The starting design is a minibinder of 64 residues, with a helix followed by four strands, set against a glycosyltransferase from Bacillaceae. All structures and binding outcomes described here come from prediction rather than measurement.

Target sequence: MIFVILGTQRFPMNRVIDEIDSLIEKGFLKREEVIIQNGYSKDSKYSTCYQMIGEEKFDDLLSRSNLIITHGGTSSIIKALRSNKKTIIVPRKAVFAEHVDDHQKEICEIFKNEGFAEVIEDIKELEDVIKRVQCNKYNELNLSNQLPNYILNNVLGIN

Starting design: MLLPRLDLAAAKEILGGNYPDLDVSLEEDEETGDLTLVIYKKSEGRRYFIHYSVEEERMSIYVQ

In silico complex, binder last:
Amino acid sequence: MIFVILGTQRFPMNRVIDEIDSLIEKGFLKREEVIIQNGYSKDSKYSTCYQMIGEEKFDDLLSRSNLIITHGGTSSIIKALRSNKKTIIVPRKAVFAEHVDDHQKEICEIFKNEGFAEVIEDIKELEDVIKRVQCNKYNELNLSNQLPNYILNNVLGIN
Amino acid sequence: MLLPRLDLAAAKEILGGNYPDLDVSLEEDEETGDLTLVIYKKSEGRRYFIHYSVEEERMSIYVQ
């Protein structure tokens, strides 16, 4: 199963939906293999879309996936990588009216360059990147306890 | 920089998962990309905010 996460931001990412529909039409993807959280993006012609997903449902879909395609939101990227899922990131871009600026580009390039995920700028690359991601190995994301411990000890007063 | 974002995500995951007294959320501002970790400490009835400003590249902590 492929889980597509476009988030709930009010800027649509319709180019992702259009490319997924195109790949289903050409027989590269099966409609039943793709589930989409589309938020403000349009519905897929073929695959099941959820505008909003509760945390339990999101975690269930994430755990059942073998590939994640996500927008460049930090929360979504980290959730996917923490679940040890192969991840393709499609940064939101101002030129497509998907964001007010291109701040996601820099953060997404760090995830790519550190070997955690694939990053797509041109959505037409999606087919080739799906094929590549299946064969590649990626680094596991390890989170530090330093800030959580600081918050516990110094902000919340919990020992 | 990636490190402040990873730190806030770790805090949400660890504090939200391991401390039943805490309700923890991580909010992303749609326009700026700023992150805010919101911690509700039930025993105190108090909210704590850890905010990362993308533009200023700075974290701030405050209480409401």

The binder's helix lies along a largely nonpolar surface. Near its beginning, Leu2, Arg5, Leu6 and Ala9 cover a patch that includes the target's Thr74, Ile78, Ile107, Ile110 and Phe111. Binder Asp7 and Leu8 meet target Leu147, while Ala10 meets Leu143, and Ala11 and Ile14 meet Pro148. Binder Lys12 and Glu13 form salt bridges with target Glu55 and Arg82, respectively.

Further along, Leu15, Tyr19 and several strand residues of the binder enclose the target's Ile151, Leu152, Val155 and Leu156. A binder loop carrying Glu30 and Glu31 reaches target Gln9 and Arg10. This design is the first running best.

## Variant 1: A11Y

Against the running best, the A11Y variant loses on predicted affinity. Binder Ala11 sits in the helix, its methyl group against target Pro148. With tyrosine there, the model cannot place the binder reliably. A large aromatic ring probably does not fit where the two proteins approach so closely. Alanine stays.

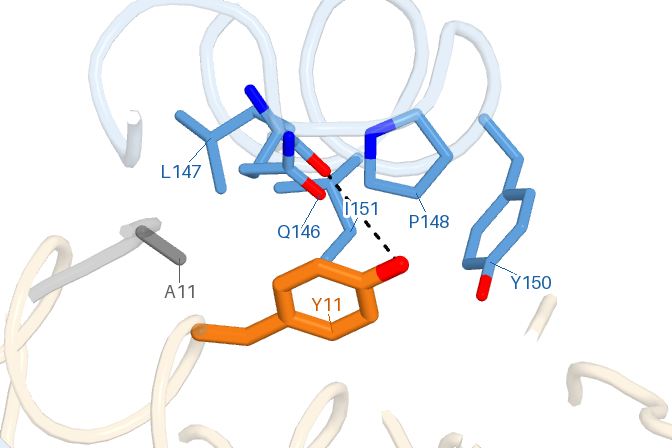
A11Y near target Leu147, Pro148 and Ile151, with the old side chain in gray, the new one in orange and target residues in blue, as in all close-ups. These views use one predicted model apiece and draw its polar contacts as dashes; the description keeps to bonds found in a majority of the models.

## Variant 2: I14H

For I14H, predicted affinity is higher than that of the running best. Binder Ile14, a turn beyond Ala11, rests against target Pro148, and histidine keeps this contact. A flat ring can lie favorably against proline, and histidine helices are free of isoleucine's branching near the backbone. Either feature might help, though the contacts alone do not explain the gain. I14H is carried forward.

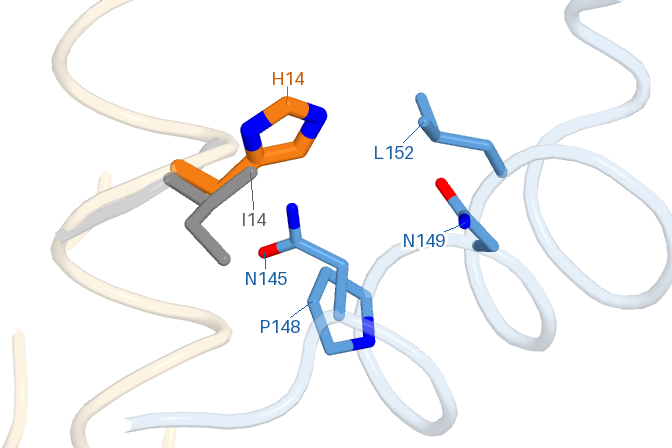
I14H with target Asn145, Pro148, Asn149 and Leu152.

## Variant 3: E28D/K41R/E55K

Engagement of the target by the E28D/K41R/E55K variant is predicted to intensify. In the binder's first strand, Glu28 hydrogen-bonds to the backbone of target Thr74. The shorter Asp28 instead nestles against Ser75, bonding to both its backbone and its side chain. In the second strand, Arg41 keeps the hydrogen bond that lysine makes to the backbone of target Leu156, and also touches Ile158. Binder position 55, in a loop, has no lasting target contact with either side chain.

Elsewhere, binder Leu15, Glu31 and Ile39 lose touch with target Pro148, Val100 and Leu156, respectively. The closer fit at Ser75 is a plausible source of the gain, but no substitution can be credited separately. All three are carried forward.

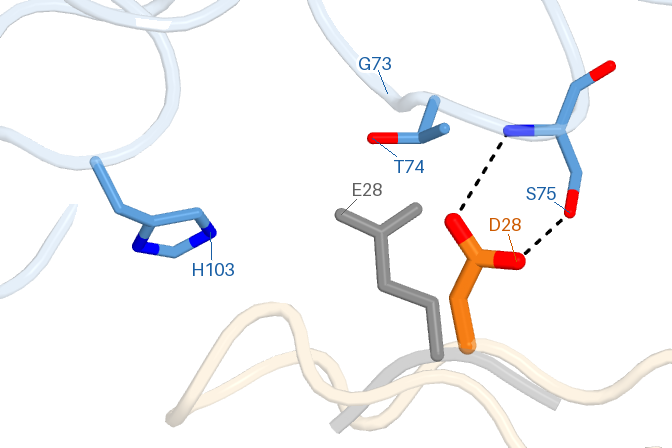
E28D with target Gly73, Thr74, Ser75 and His103.

## Variant 4: L8F

L8F in the binder is expected to lower affinity for the target sharply. Leu8, in the helix, lies against target Leu147, and the phenylalanine variant has no dependable bound arrangement. Both side chains are hydrophobic, so the likely difficulty is shape: a broad, rigid ring may not fit the space that leucine fills. Leu8 is retained.

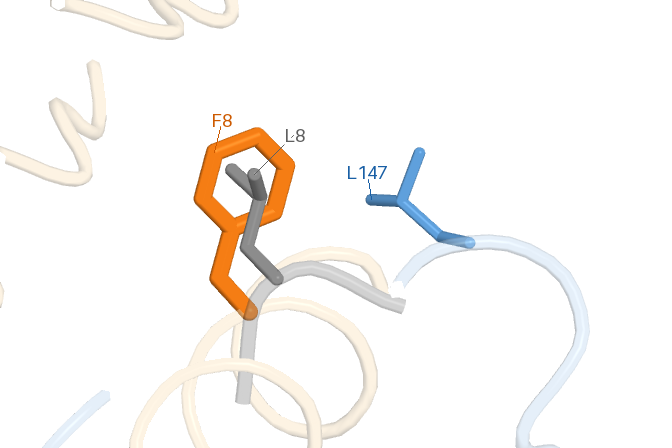
L8F beside target Leu147, with the variant laid onto the earlier design's pose.

## Variant 5: L26H

In the L26H variant, predicted target binding is greatly diminished. Binder Leu26, in the first strand, only grazes target Ser75, yet with histidine the placement of the binder becomes uncertain. So light a contact hardly accounts for the loss. Leucine may instead support the binder's own fold, a role that a polar ring would fill poorly. The substitution is dropped.

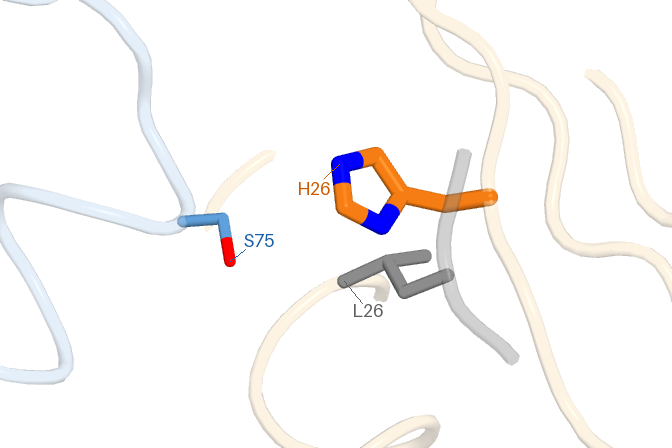
L26H beside target Ser75.

## Variant 6: D7E/A9S/L35D

Should D7E/A9S/L35D be made, recognition of the target is predicted to deteriorate severely. In the binder's helix, Asp7 touches target Leu147 and Ala9 touches Ile78. Leu35, in the second strand, brushes target Thr74 and Ser75. No reliable complex emerges for the variant.

Glutamate lengthens the side chain at position 7, serine puts a hydroxyl beside a nonpolar residue, and aspartate introduces charge where leucine may be partly buried. Any of these could contribute, and none is kept.

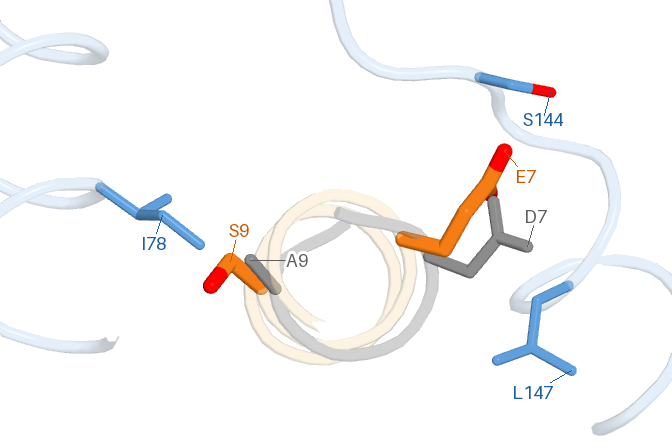
A9S and D7E with target Ile78, Ser144 and Leu147, the variant laid onto the earlier design's pose.

## Variant 7: A10M

Against the running best, the A10M variant loses heavily on predicted affinity. Binder Ala10 fits against target Leu143 and Pro148, and with methionine the model finds no convincing docking. As at neighboring position 11, a larger side chain probably holds the helix away from the target, even though its chemistry suits a nonpolar surface. Ala10 remains.

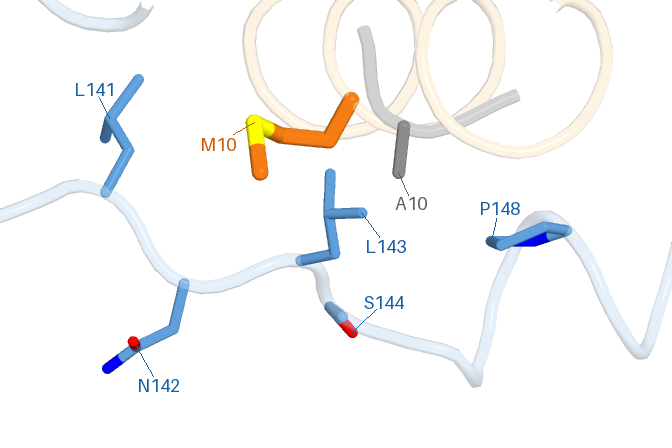
A10M with target Leu141, Leu143, Ser144 and Pro148.

## Variant 8: E30L

For E30L, predicted affinity is similar to that of the running best. Binder Glu30 lies in a loop against target Gln9. Leucine keeps that contact, and its backbone hydrogen-bonds to target Gln9 and His99. Meanwhile, binder Lys12 comes near the like charge of target Lys79. These changes may offset one another, or may simply matter little. The carboxylate appears dispensable, but with no gain the running best keeps Glu30.

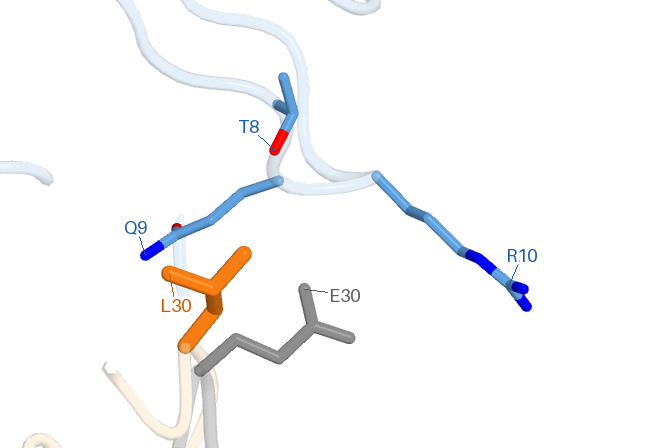
E30L with target Thr8, Gln9 and Arg10.

## Variant 9: D7N

Engagement of the target by the D7N variant is predicted to wane. Asparagine is about the size of aspartate and touches target Leu147 just as Asp7 does, so the contacts leave the loss unexplained. The negative charge may help, perhaps by stabilizing the early part of the binder's helix. The earlier D7E variant keeps the charge, but its other substitutions prevent it from testing this idea. Asp7 stays.

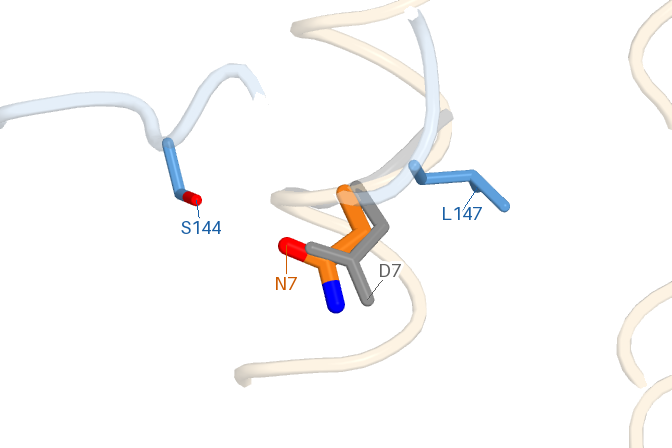
D7N with target Ser144 and Leu147.

## Variant 10: L26A

L26A in the binder is expected to lower affinity for the target substantially. Leucine's faint contact with target Ser75 gives way to a complex too uncertain to interpret. Since both histidine and the small alanine fare badly, crowding alone is an unlikely explanation. The two results suggest that this strand needs leucine's hydrophobic bulk, perhaps to brace the binder's core. Leu26 is retained.

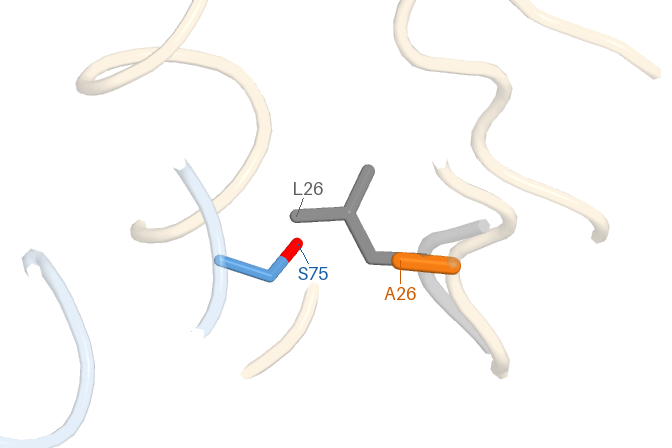
L26A beside target Ser75, with the variant laid onto the earlier design's pose.

## Variant 11: R5Y

In the R5Y variant, predicted target binding is enhanced. Arg5, early in the binder's helix, lies against target Thr74 and Ile107. Tyrosine keeps those contacts and also reaches target His103, touching it and forming a hydrogen bond. An uncharged ring with a polar tip plausibly suits this partly nonpolar patch better than arginine does.

Binder Glu30 also gains a hydrogen bond to target His71, and Val54 meets His103, while Asp28 loses its bond to the backbone of target Ser75. R5Y joins the running best.

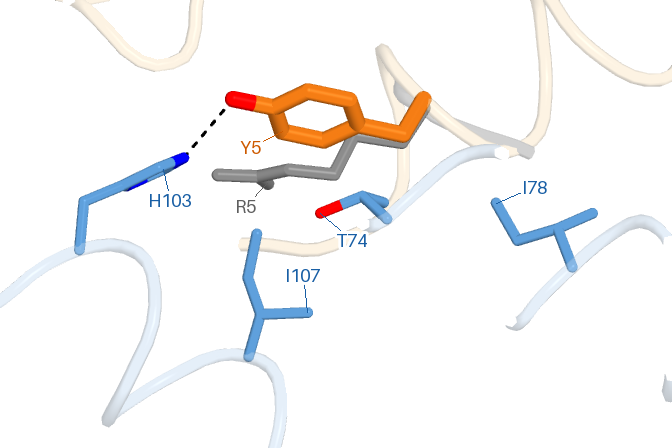
R5Y with target Thr74, Ile78, His103 and Ile107.

## Variant 12: Q64E

Should Q64E be made, recognition of the target is predicted to continue essentially unaltered. Position 64 ends the binder's last strand, and neither side chain makes a persistent contact with the target. The added charge is presumably left facing solvent. Gln64 remains.

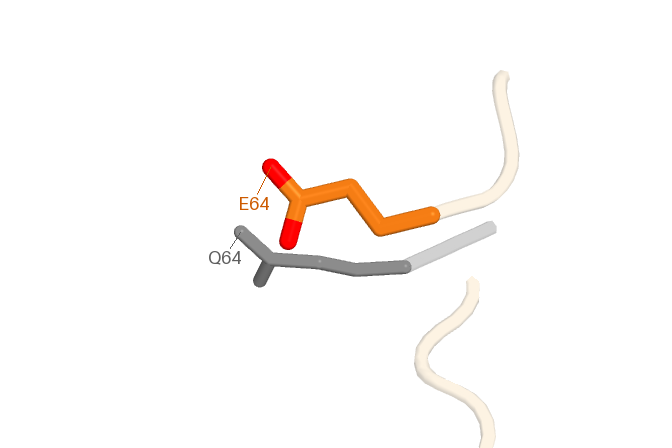
Q64E, with no target residue close enough to be drawn.

## Variant 13: L8F

Against the running best, which now carries Tyr5, the L8F variant loses heavily on predicted affinity. This time the complex can be examined. Phe8 keeps the contact with target Leu147, and binder Ala11 and Leu15 gain contacts with Leu147 and Pro148, respectively. However, binder Leu2 leaves target Phe111, and Tyr5 loses both its packing and its hydrogen bond with His103. The ring seems to be accommodated by shifting the helix, at the expense of its first turn. Leu8 is again retained.

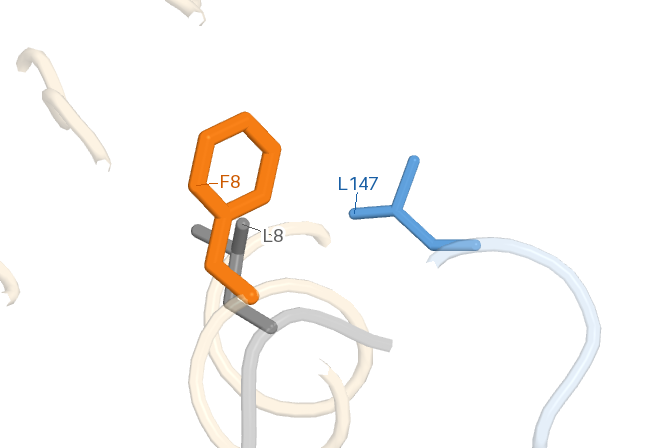
L8F beside target Leu147.

## Variant 14: L8F/D28E/V54A

For L8F/D28E/V54A, predicted affinity is far lower than that of the running best. Phe8 still meets target Leu147. Glu28 gives up aspartate's hydrogen bond to target Ser75 and only skims Thr74, while Ala54, in a binder loop, loses valine's contact with His103.

The helix again appears to shift. Binder Leu3 meets target Ile110 and Tyr5 meets Ser75 and Ile78, but Leu2 leaves Ile107 and Phe111, and Tyr5 loses its bond to His103. Because L8F alone causes a large predicted loss, the cost of the other two substitutions is unknown. None is carried forward.

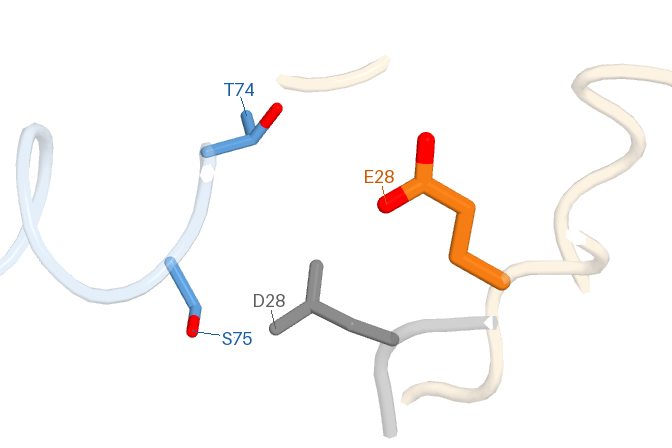
D28E with target Thr74 and Ser75.

## Variant 15: L3Q

Engagement of the target by the L3Q variant is predicted to intensify. Neither leucine nor glutamine at this position in the binder's helix holds a contact with the target, and binder Glu30 loses its hydrogen bond to target His71. The contacts therefore offer no explanation, although a polar side chain may be better suited to an exposed position. L3Q is carried forward.

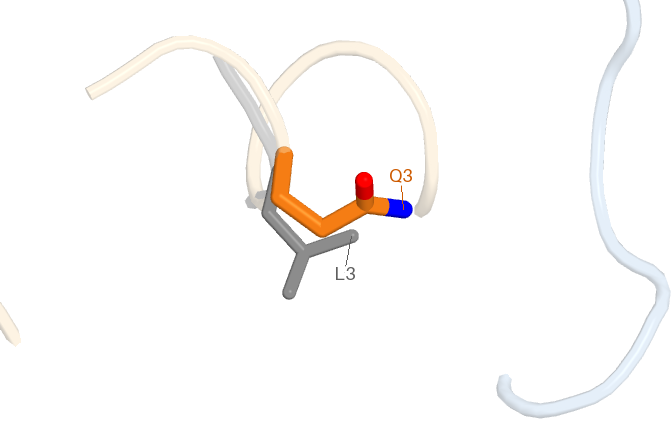
L3Q, with no target residue close enough to be drawn.

## Variant 16: D23E

D23E in the binder is expected to leave affinity for the target intact. Position 23, in the first strand, makes no consistent target contact with either residue. Lengthening the side chain while keeping its charge appears to matter little here, and Asp23 stays.

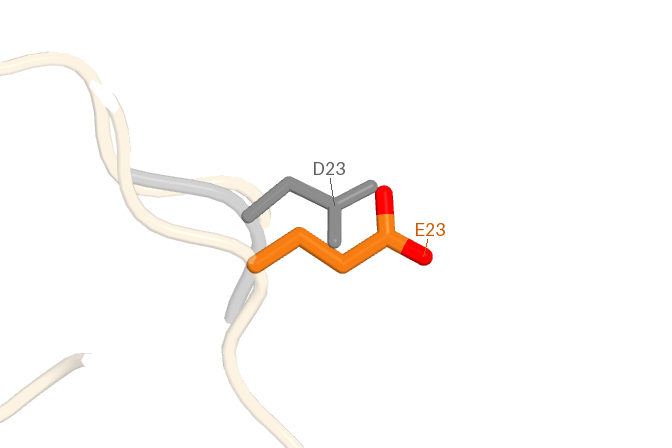
D23E, with no target residue close enough to be drawn.

## The final design

The best design overall is variant 15, which carries L3Q/R5Y/I14H/E28D/K41R/E55K. Its predicted binding is far better than that of the start, and its interface is modelled with confidence.

Final design: MLQPYLDLAAAKEHLGGNYPDLDVSLEDDEETGDLTLVIYRKSEGRRYFIHYSVKEERMSIYVQ

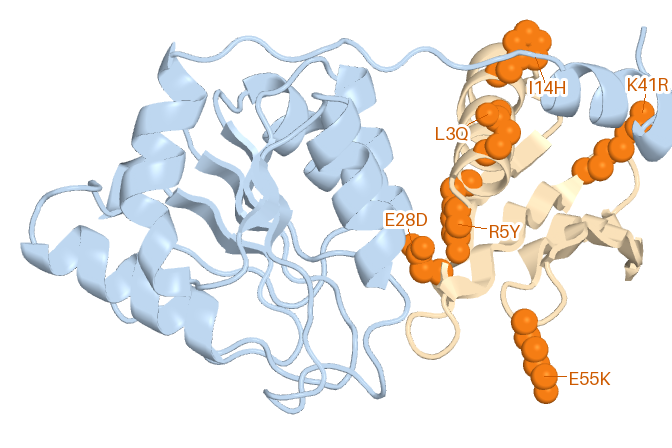
The whole final complex, with the target in pale blue, the binder in pale orange and the side chains that differ from the start as orange spheres.

## What the target wants from a binder

The predictions favor a helix that fits closely along the target's nonpolar surface. Binder Leu2 and Leu6 cover target Ile107, Ile110, Phe111, Ile78, Leu141 and Leu143. Tyrosine is preferred to arginine at binder position 5, against target Thr74 and Ile107, although its bond to His103 does not persist in the final model. Around target Leu147 and Pro148, the favored binder residues are aspartate at 7, leucine at 8, small alanines at 10 and 11, and histidine at 14.

Binder Leu15, Tyr19, Leu22, Tyr48, Ile50 and Ile61 supply hydrophobic cover for the target surface from Ile151 to Ile158. The modelled polar contacts pair binder Lys12 with target Glu55, Glu13 with Arg82, Asp28 with Ser75, and Arg41 with the backbone of Leu156. None of these residues is tested on its own.

The predictions disfavor added bulk at binder positions 8, 10 and 11, asparagine at 7, and histidine or alanine in place of Leu26, however slight its contact with the target. They favor glutamine over leucine at position 3 and tolerate the changes tried at 23, 30 and 64.